Side-chain edits in a nanobody against an Fe-S metabolism associated domain-containing protein

The nanobody covered a mostly helical surface of the target, an Fe-S metabolism associated domain-containing protein, where acidic side chains lay among hydrophobic ones. All structures and binding effects described here were computed, not measured.

Target sequence: MISEALQDIIQELAEIEDRMERFEFIFDLADDVPELPLEAWSDDNRVKGCQSQAHLEVSLENNRVLLRGGADARLVQGLMGLLALGMHDQPLAVARAMTVDHIKEAGVLNSLTPSRSNGVRTMFDMITQRLEAMSDGE

Starting nanobody: EVQLVESGGGLVQAGGSLGLSCSASGLTFSSRITGWYRQAPGKQREFVARIGVFGRTEYADTVKGRFTISRDNAKNTVYLQMNSLKPEDTAVYYCSSKNFRREEYWGQGTLVTVSS

Here is the predicted structure of the unmutated complex.
């Protein structure tokens, strides 16, 4: 079962028909995303295959997933926020329940260029790979 | 039915501390912006503190350093810890929650009285 936060937001976004209103939502998320500050950006935390310069850290603390993110574009930072709704401060099992199909259901990918859509997928893939490595150590 | 219920209000001496709670049924705080507001007799309701979806906090200048907002998603509860209370903090305190700019809900309030 995915997080309640993600379920609620998918339902809300499905009711928004206006493209500009969808972007305003994404930009509001960007402001609240736990920040990975510029001095912490490294090759190890860089999202590979993303057109923007984007960096993500994934950790597990008290069986809860923590995300920090930073990017050179505000839209990319906001898309990190969408992923965080499903994963940040969630039990590992809940975070791992999120799939790309949930992002599609939110209607966000339809509003993006192909390169921005690919960026979301590469960020999702990186997080998923990191979470899988953490569960293997159990 | 959505319901927000504040608790923890009461009478406290100046300089003292008091903790407020806001519990919810029919909604989930983890996807919502939740905050505390207060209204003193004869005055307009004013912002006190807010906690965002990912836990970012914001405070009114008059309470910074003295009040702390927090959220426990597992208990579906938002808290306001009030320290170094002053008579000027006397008010009815309200919990409010909304999903961005759509649905907004309010509790009925809990009275905090700070005596000199």
């Amino acid at each position: 079962m995915i997080s309640e936060a993600l379920q609620d937001i998918i339902q809300e976004l499905a009711e928004i028909e206006d493209r500009m209103e969808r972007f305003e939502f994404i930009f509001d998320l960007a402001d609240d995303v736990p920040e990975l500050p510029l001095e912490a950006w490294s090759d190890d935390n860089r999202v590979k295959g993303c057109q923007s310069q984007a960096h993500l850290e994934v950790s597990l603390e008290n069986n809860r997933v923590l995300l920090r993110g930073g990017a050179d574009a505000r839209l990319v930072q906001g898309l990190m926020g969408l992923l965080a709704l499903g994963m940040h401060d969630q039990p590992l099992a809940v975070a791992r329940a999120m799939t790309v199909d949930h992002i599609k259901e939110a209607g966000v990918l339809n509003s993006l260029t192909p390169s921005r859509s690919n960026g979301v997928r590469t960020m999702f893939d990186m997080i998923t790979q990191r979470l899988e490595a953490m569960s293997d150590g159990e | 039915e959505v319901q927000l219920v504040e608790s923890g209000g009461g009478l406290v001496q100046a300089g003292g501390s008091l903790g407020l709670s806001c519990s919810a049924s029919g909604l989930t705080f983890s996807s919502r912006i939740t905050g505390w507001y207060r209204q003193a007799p004869g005055k307009q309701r004013e912002f006190v503190a807010r906690i965002g979806v990912f836990g970012r906090t914001e405070y009114a200048d008059t309470v910074k350093g003295r009040f702390t907002i927090s959220r426990d998603n597992a208990k579906n509860t938002v808290y306001l810890q009030m320290n170094s209370l002053k008579p000027e903090d006397t008010a009815v305190y309200y919990c409010s929650s909304k999903n961005f700019r759509r649905e907004e809900y309010w509790g009925q309030g809990t009275l905090v009285t700070v005596s000199s």

Numbering runs sequentially along each chain, without an antibody scheme. Initially, the binder's CDR1 lay against the target's Glu4, Ala5 and Asp8, CDR2 covered the area around Asp32 and Leu85, and CDR3 reached Glu12, Glu15 and Phe25. Each mutant was made from, and compared with, the best design so far, called the working design.

Changing Gly52 to Tyr and Arg56 to Tyr in CDR2 was predicted to weaken binding greatly. Gly52 had grazed the target's Asp32, and Arg56 had hydrogen-bonded to the backbone of its Asp31. The mutant could not be placed reliably, so crowding and loss of a positive charge both remained possible causes.

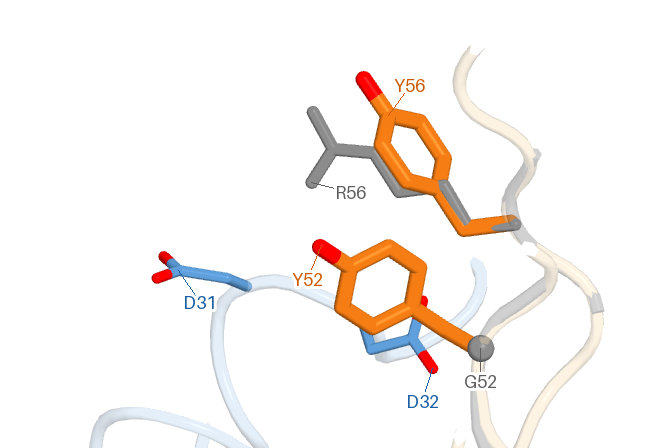
Gly52 to Tyr and Arg56 to Tyr, overlaid on the earlier pose near target Asp31 and Asp32, with old side chains gray, new ones orange and target residues blue. Here and below, any dashes link polar atoms that lie close in one sampled model; a bond that most other predictions lack is treated as absent in the text.

Ser30 to Asp, in CDR1, weakened predicted binding. The serine had only brushed the target's Ala5, and the mutant's placement was uncertain. A carboxylate near the target's Glu4 may have been repelled.

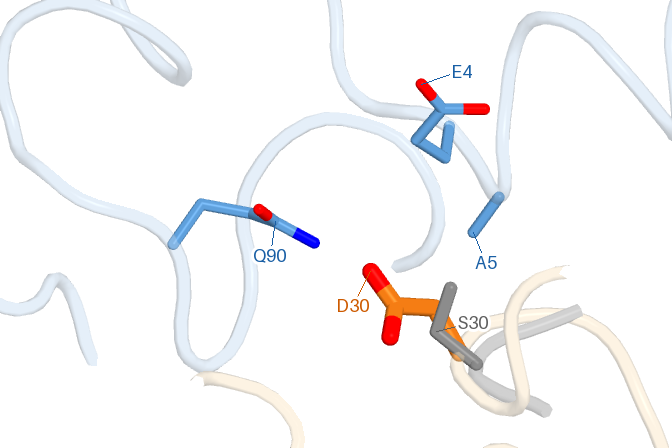
Ser30 to Asp near target Glu4, Ala5 and Gln90.

With Ser31 to Lys, binding was predicted to be much weaker. This CDR1 serine had rested against the target's Ala5 and Asp8, hydrogen-bonding to the latter. No dependable pose emerged, but lysine may have been too long for the spot despite its complementary charge.

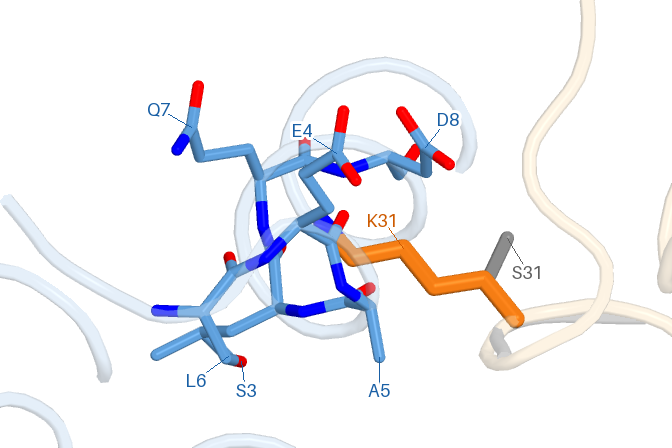
Ser31 to Lys, overlaid on the earlier pose near target Glu4, Ala5 and Asp8.

Asn99 to Ser together with Phe100 to Arg, both in CDR3, was predicted to weaken binding. Asn99 had leaned on the target's Glu12, and Phe100 on its Phe25, Asp28 and Leu29. Losing the ring's hydrophobic contact was a plausible cause, though the pose was unresolved and this mutant could not separate the edits.

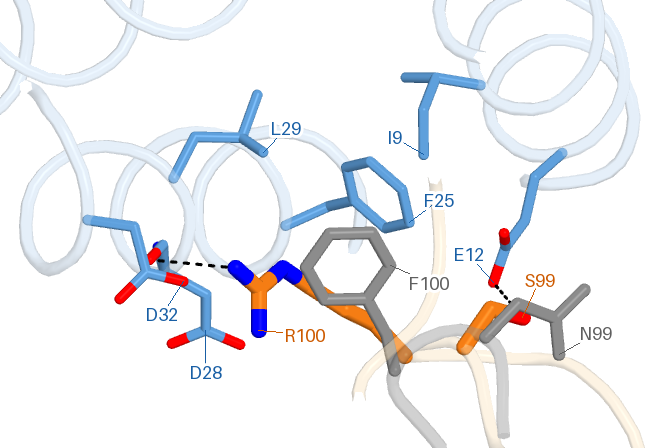
Asn99 to Ser and Phe100 to Arg near target Glu12, Phe25, Asp28 and Leu29.

Thr28 to His, in CDR1, was predicted to strengthen binding. Histidine kept threonine's contact with the target's Glu4 and added a hydrogen bond to its Asp8, so the longer side chain apparently engaged more of that helix. This mutant became the working design.

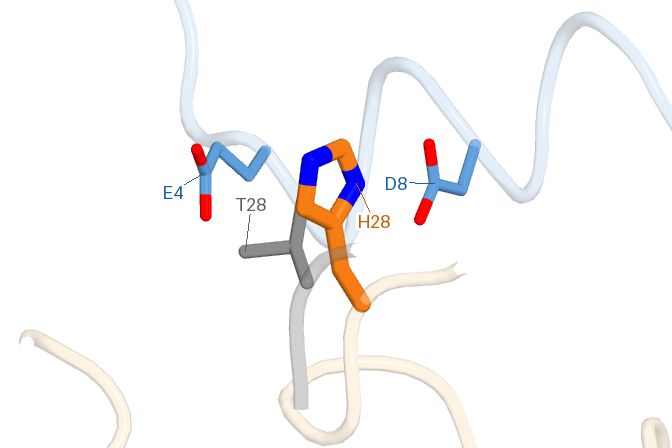
Thr28 to His beside target Glu4 and Asp8.

Predicted binding weakened with His28 to Asn plus Ser30 to Leu. Leucine settled against the target's Glu4, but asparagine lost histidine's contacts and merely skimmed Asp8. The binder's Ser31 also stopped resting on that aspartate. CDR1 seemed less well seated, through either edit or both.

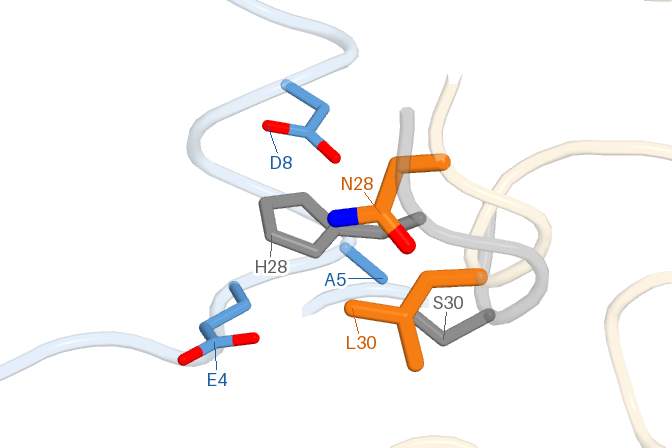
His28 to Asn and Ser30 to Leu near target Glu4, Ala5 and Asp8.

Replacing Phe54 with Thr in CDR2 was predicted to weaken binding. The ring had nestled among the target's Leu29, Asp32, Val33, Pro34, Gly81, Ala84, Leu85 and His88. Threonine hydrogen-bonded to Asp32 but reached only part of this pocket, and the binder's His28 lost its contacts. The polar bonds probably could not repay the lost hydrophobic burial.

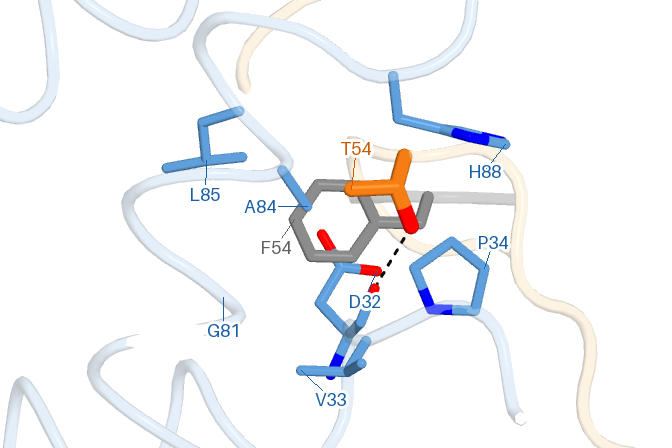
Phe54 to Thr among target Asp32, Val33, Pro34, Gly81, Ala84, Leu85 and His88.

Val53 to Glu was predicted to weaken binding severely. This CDR2 valine had hydrogen-bonded through its backbone to the target's Asp32. The mutant had no trustworthy pose, and repulsion between the carboxylates was a likely explanation.

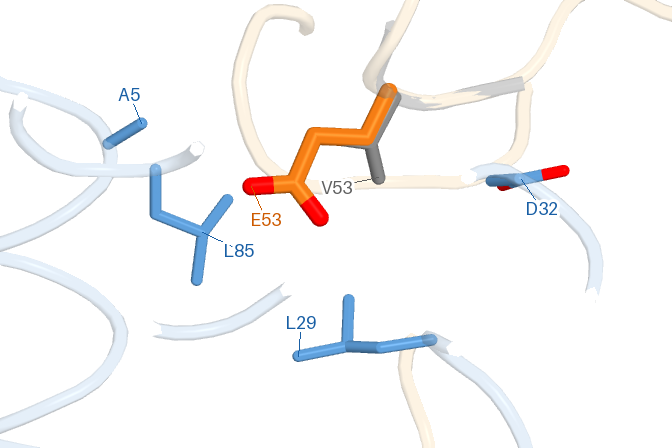
Val53 to Glu, overlaid on the earlier pose near target Leu29, Asp32 and Leu85.

For Phe100 to Asn, the prediction was weaker binding. Asparagine still met the target's Phe25 and Asp28 but lost Leu29, suggesting that a small polar amide covered this partly hydrophobic patch poorly.

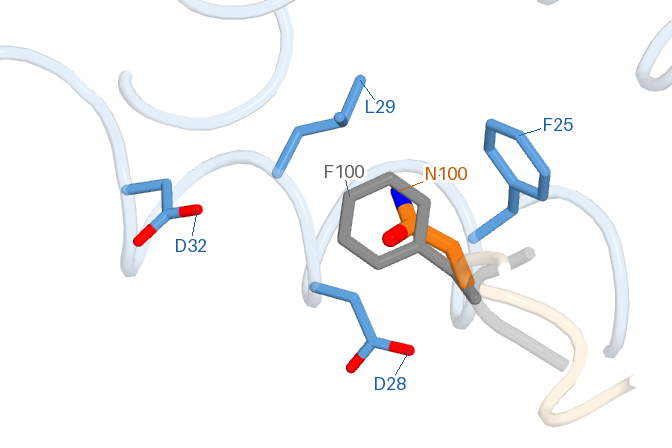
Phe100 to Asn near target Phe25, Asp28 and Leu29.

Arg32 to Phe, in CDR1, also weakened predicted binding. The arginine had formed a salt bridge with the target's Glu12, whereas phenylalanine found no lasting partner, and the binder's Ser31 lost touch with the target's Ile9. The charge pair appeared to matter.

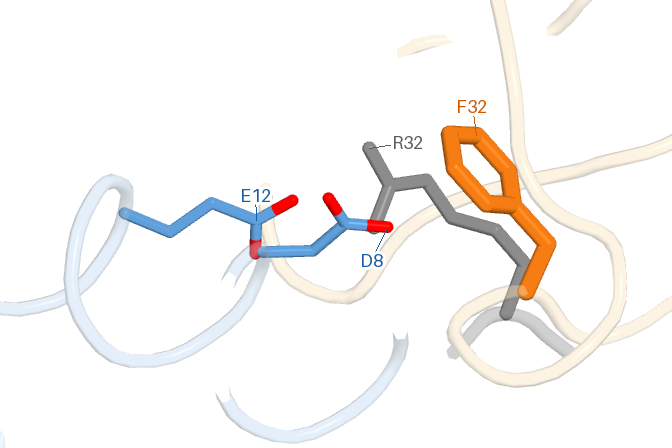
Arg32 to Phe near target Asp8 and Glu12.

Switching Arg101 to Glu in CDR3 was predicted to weaken binding. A salt bridge to the target's Asp28 gave way to a glancing contact between like charges. The binder's Arg102 gained a bridge to the target's Glu21, apparently without making up the difference.

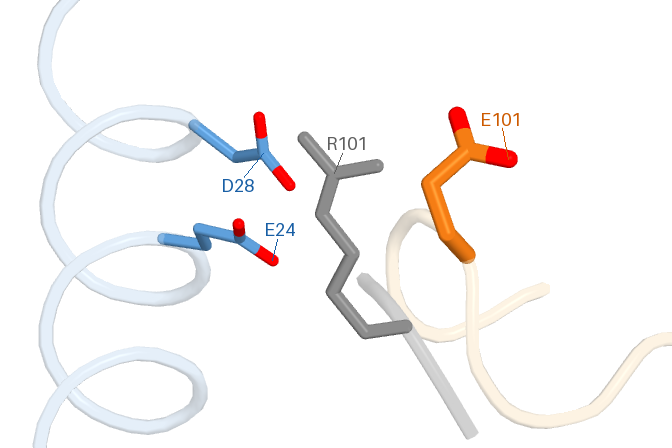
Arg101 to Glu near target Glu24 and Asp28.

Phe100 to Arg on its own was predicted to weaken binding, and left the pose uncertain. The ring's contacts with the target's Phe25 and Leu29 were presumably worth more than a charge near its Asp28. This edit might therefore have sufficed to explain the earlier result with Asn99 to Ser.

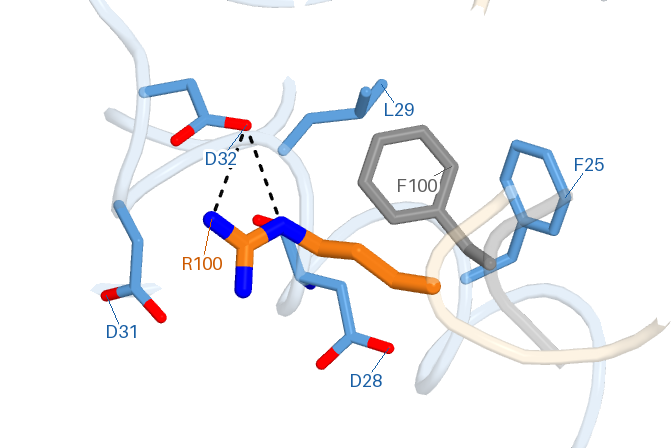
Phe100 to Arg near target Phe25, Asp28 and Leu29.

His28 to Ile left predicted binding about the same, and histidine was retained. Isoleucine lay against the target's Glu4 without bonding to Asp8. That hydrogen bond thus seemed dispensable, and histidine's advantage over threonine may have owed something to size.

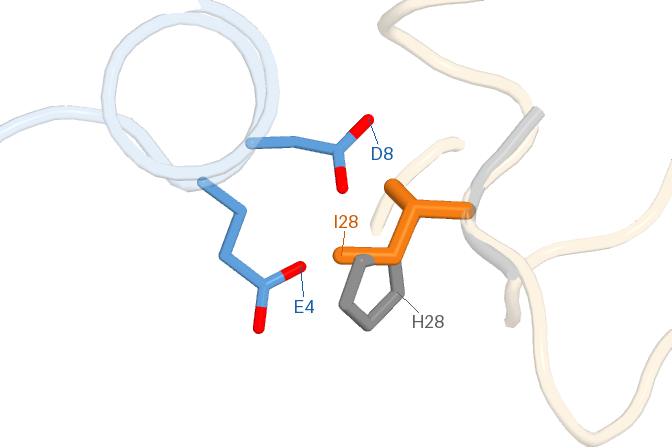
His28 to Ile beside target Glu4 and Asp8.

Arg101 to Ile made little difference to predicted binding, so arginine stayed. Isoleucine gave up the bridge to the target's Asp28 and lay against its Glu12 and Ile16 instead. Nonpolar contact could apparently substitute here, which suggested that glutamate had suffered from its negative charge.

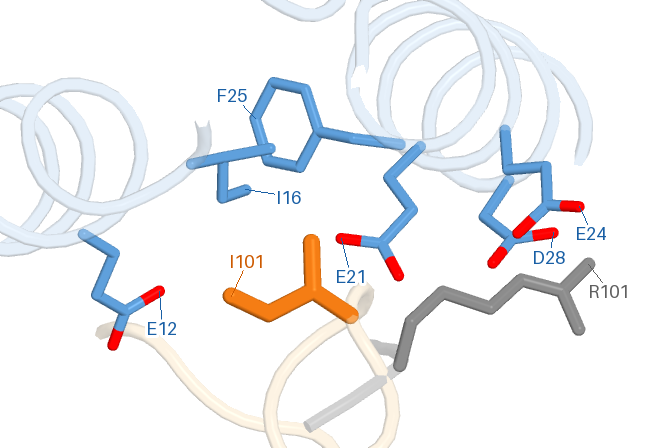
Arg101 to Ile near target Glu12, Ile16 and Asp28.

Binding was predicted to weaken with Val53 to Thr. The backbone hydrogen bond to the target's Asp32 survived, while the binder's Ser31 no longer pressed against the target's Asp8. The contacts offered no clear explanation.

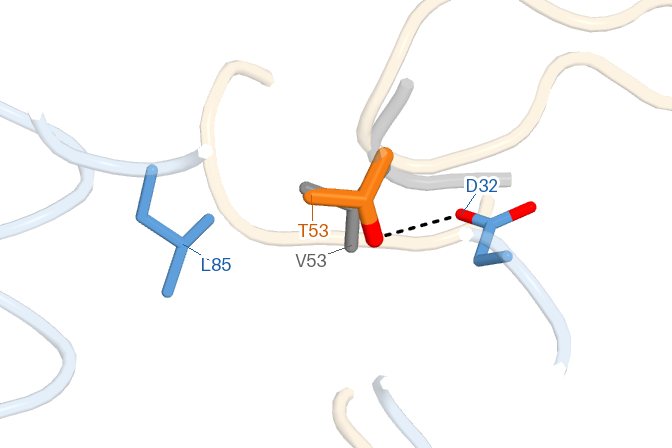
Val53 to Thr near target Asp32 and Leu85.

Val53 to His was predicted to strengthen binding. Histidine kept the backbone bond and spread against the target's Asp28, Leu29 and Asp32, probably filling space that valine and threonine could not, without glutamate's charge. Elsewhere, the binder's Ser31 lost its hold on the target's Ala5 and Asp8, while its Arg32 bridged to Asp8 and its Phe100 gained a backbone hydrogen bond to the target's Glu12. This mutant became the working design.

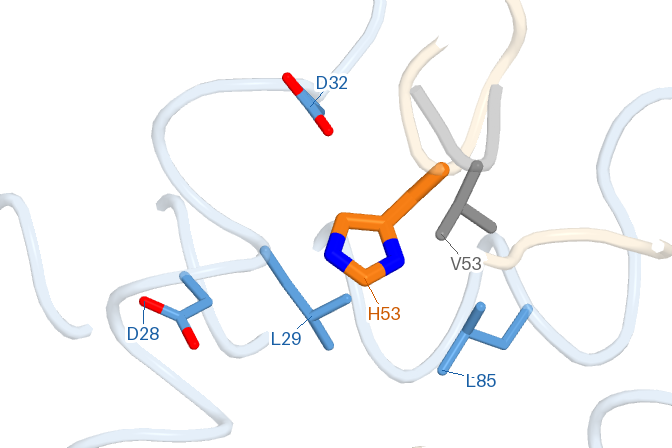
Val53 to His near target Asp28, Leu29, Asp32 and Leu85.

Combining Ser31 to Thr with Phe100 to Tyr was predicted to weaken binding greatly. Unlike the loosely engaged serine, threonine lay against the target's Asp8, Ile9 and Glu12, hydrogen-bonding to the last. Tyrosine left phenylalanine's place by the target's Ile9, moving toward Ile16 and Glu24 and bonding to Glu21. The whole pose shifted, and the binder's His28 lost its contacts. That displacement may have outweighed the new bonds, but neither edit could be singled out.

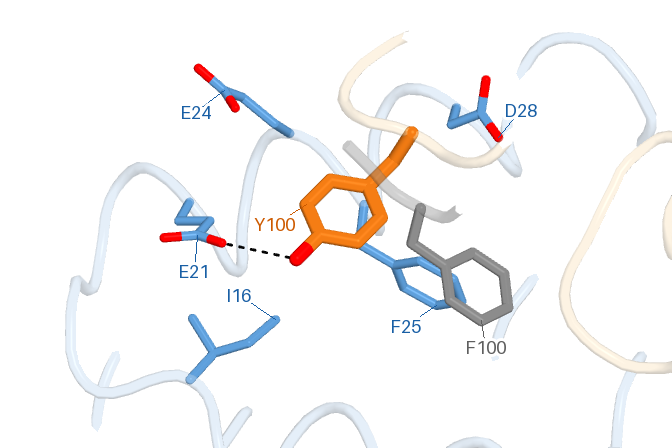
Phe100 to Tyr near target Ile16, Glu21, Glu24 and Phe25, with the old binder overlaid on the new pose.

Gly52 to Arg together with Phe100 to Val was predicted to strengthen binding. Arginine formed a salt bridge with the target's Asp32, which glycine had hardly reached. Valine fitted among the target's Ile9, Glu12, Leu13 and Phe25, keeping the backbone bond to Glu12. The binder's His28 gained a hydrogen bond to the target's Glu4, although its Arg32 and Arg102 lost bridges to the target's Asp8 and Glu24, respectively. Charge pairing and a compact hydrophobic fit could both have helped, and both edits were kept.

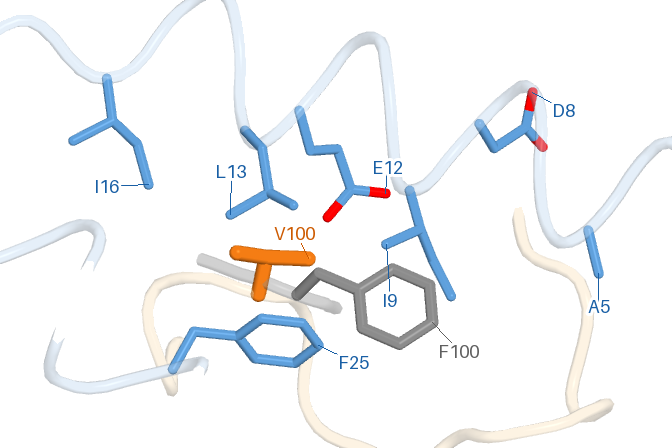
Phe100 to Val among target Ile9, Glu12, Leu13 and Phe25.

That mutant was the best overall, carrying Thr28 to His, Gly52 to Arg, Val53 to His and Phe100 to Val. It was predicted to bind far more strongly than the starting nanobody, with moderate confidence in the modelled interface.

Final nanobody: EVQLVESGGGLVQAGGSLGLSCSASGLHFSSRITGWYRQAPGKQREFVARIRHFGRTEYADTVKGRFTISRDNAKNTVYLQMNSLKPEDTAVYYCSSKNVRREEYWGQGTLVTVSS

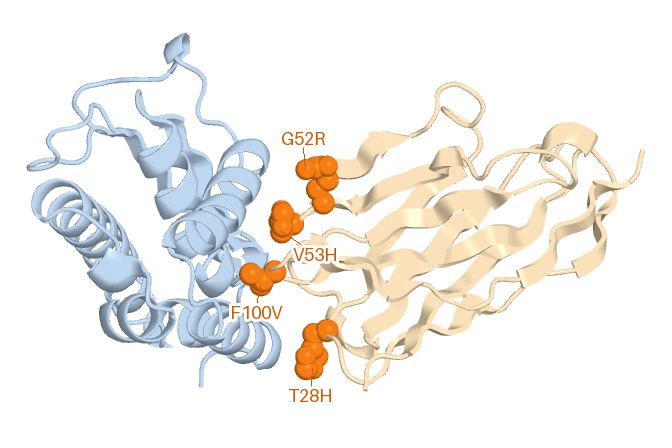
The final complex, with the target pale blue, the binder pale orange and side chains that differ from the start as orange spheres.

Overall, the predictions favored hydrophobic anchors surrounded by partners for the target's acids. The anchors were the binder's Phe54, in the pocket around the target's Leu85, and a nonpolar residue at binder position 100, against the target's Phe25. Binder position 53 did best with histidine, and position 28 with histidine or isoleucine. In the final model, the binder's Arg52 and Arg56 paired with the target's Asp32, its Arg32 with Glu12, its Arg101 with Glu21 and its Arg102 with Asp28, although position 101 had also tolerated isoleucine.

The predictions argued against acidic residues at binder positions 30, 53 and 101, threonine at 53, small polar replacements for either anchor, and trading Arg32 for an aromatic ring. Positive charge was no general remedy, since lysine at 31 and arginine at 100 both weakened predicted binding.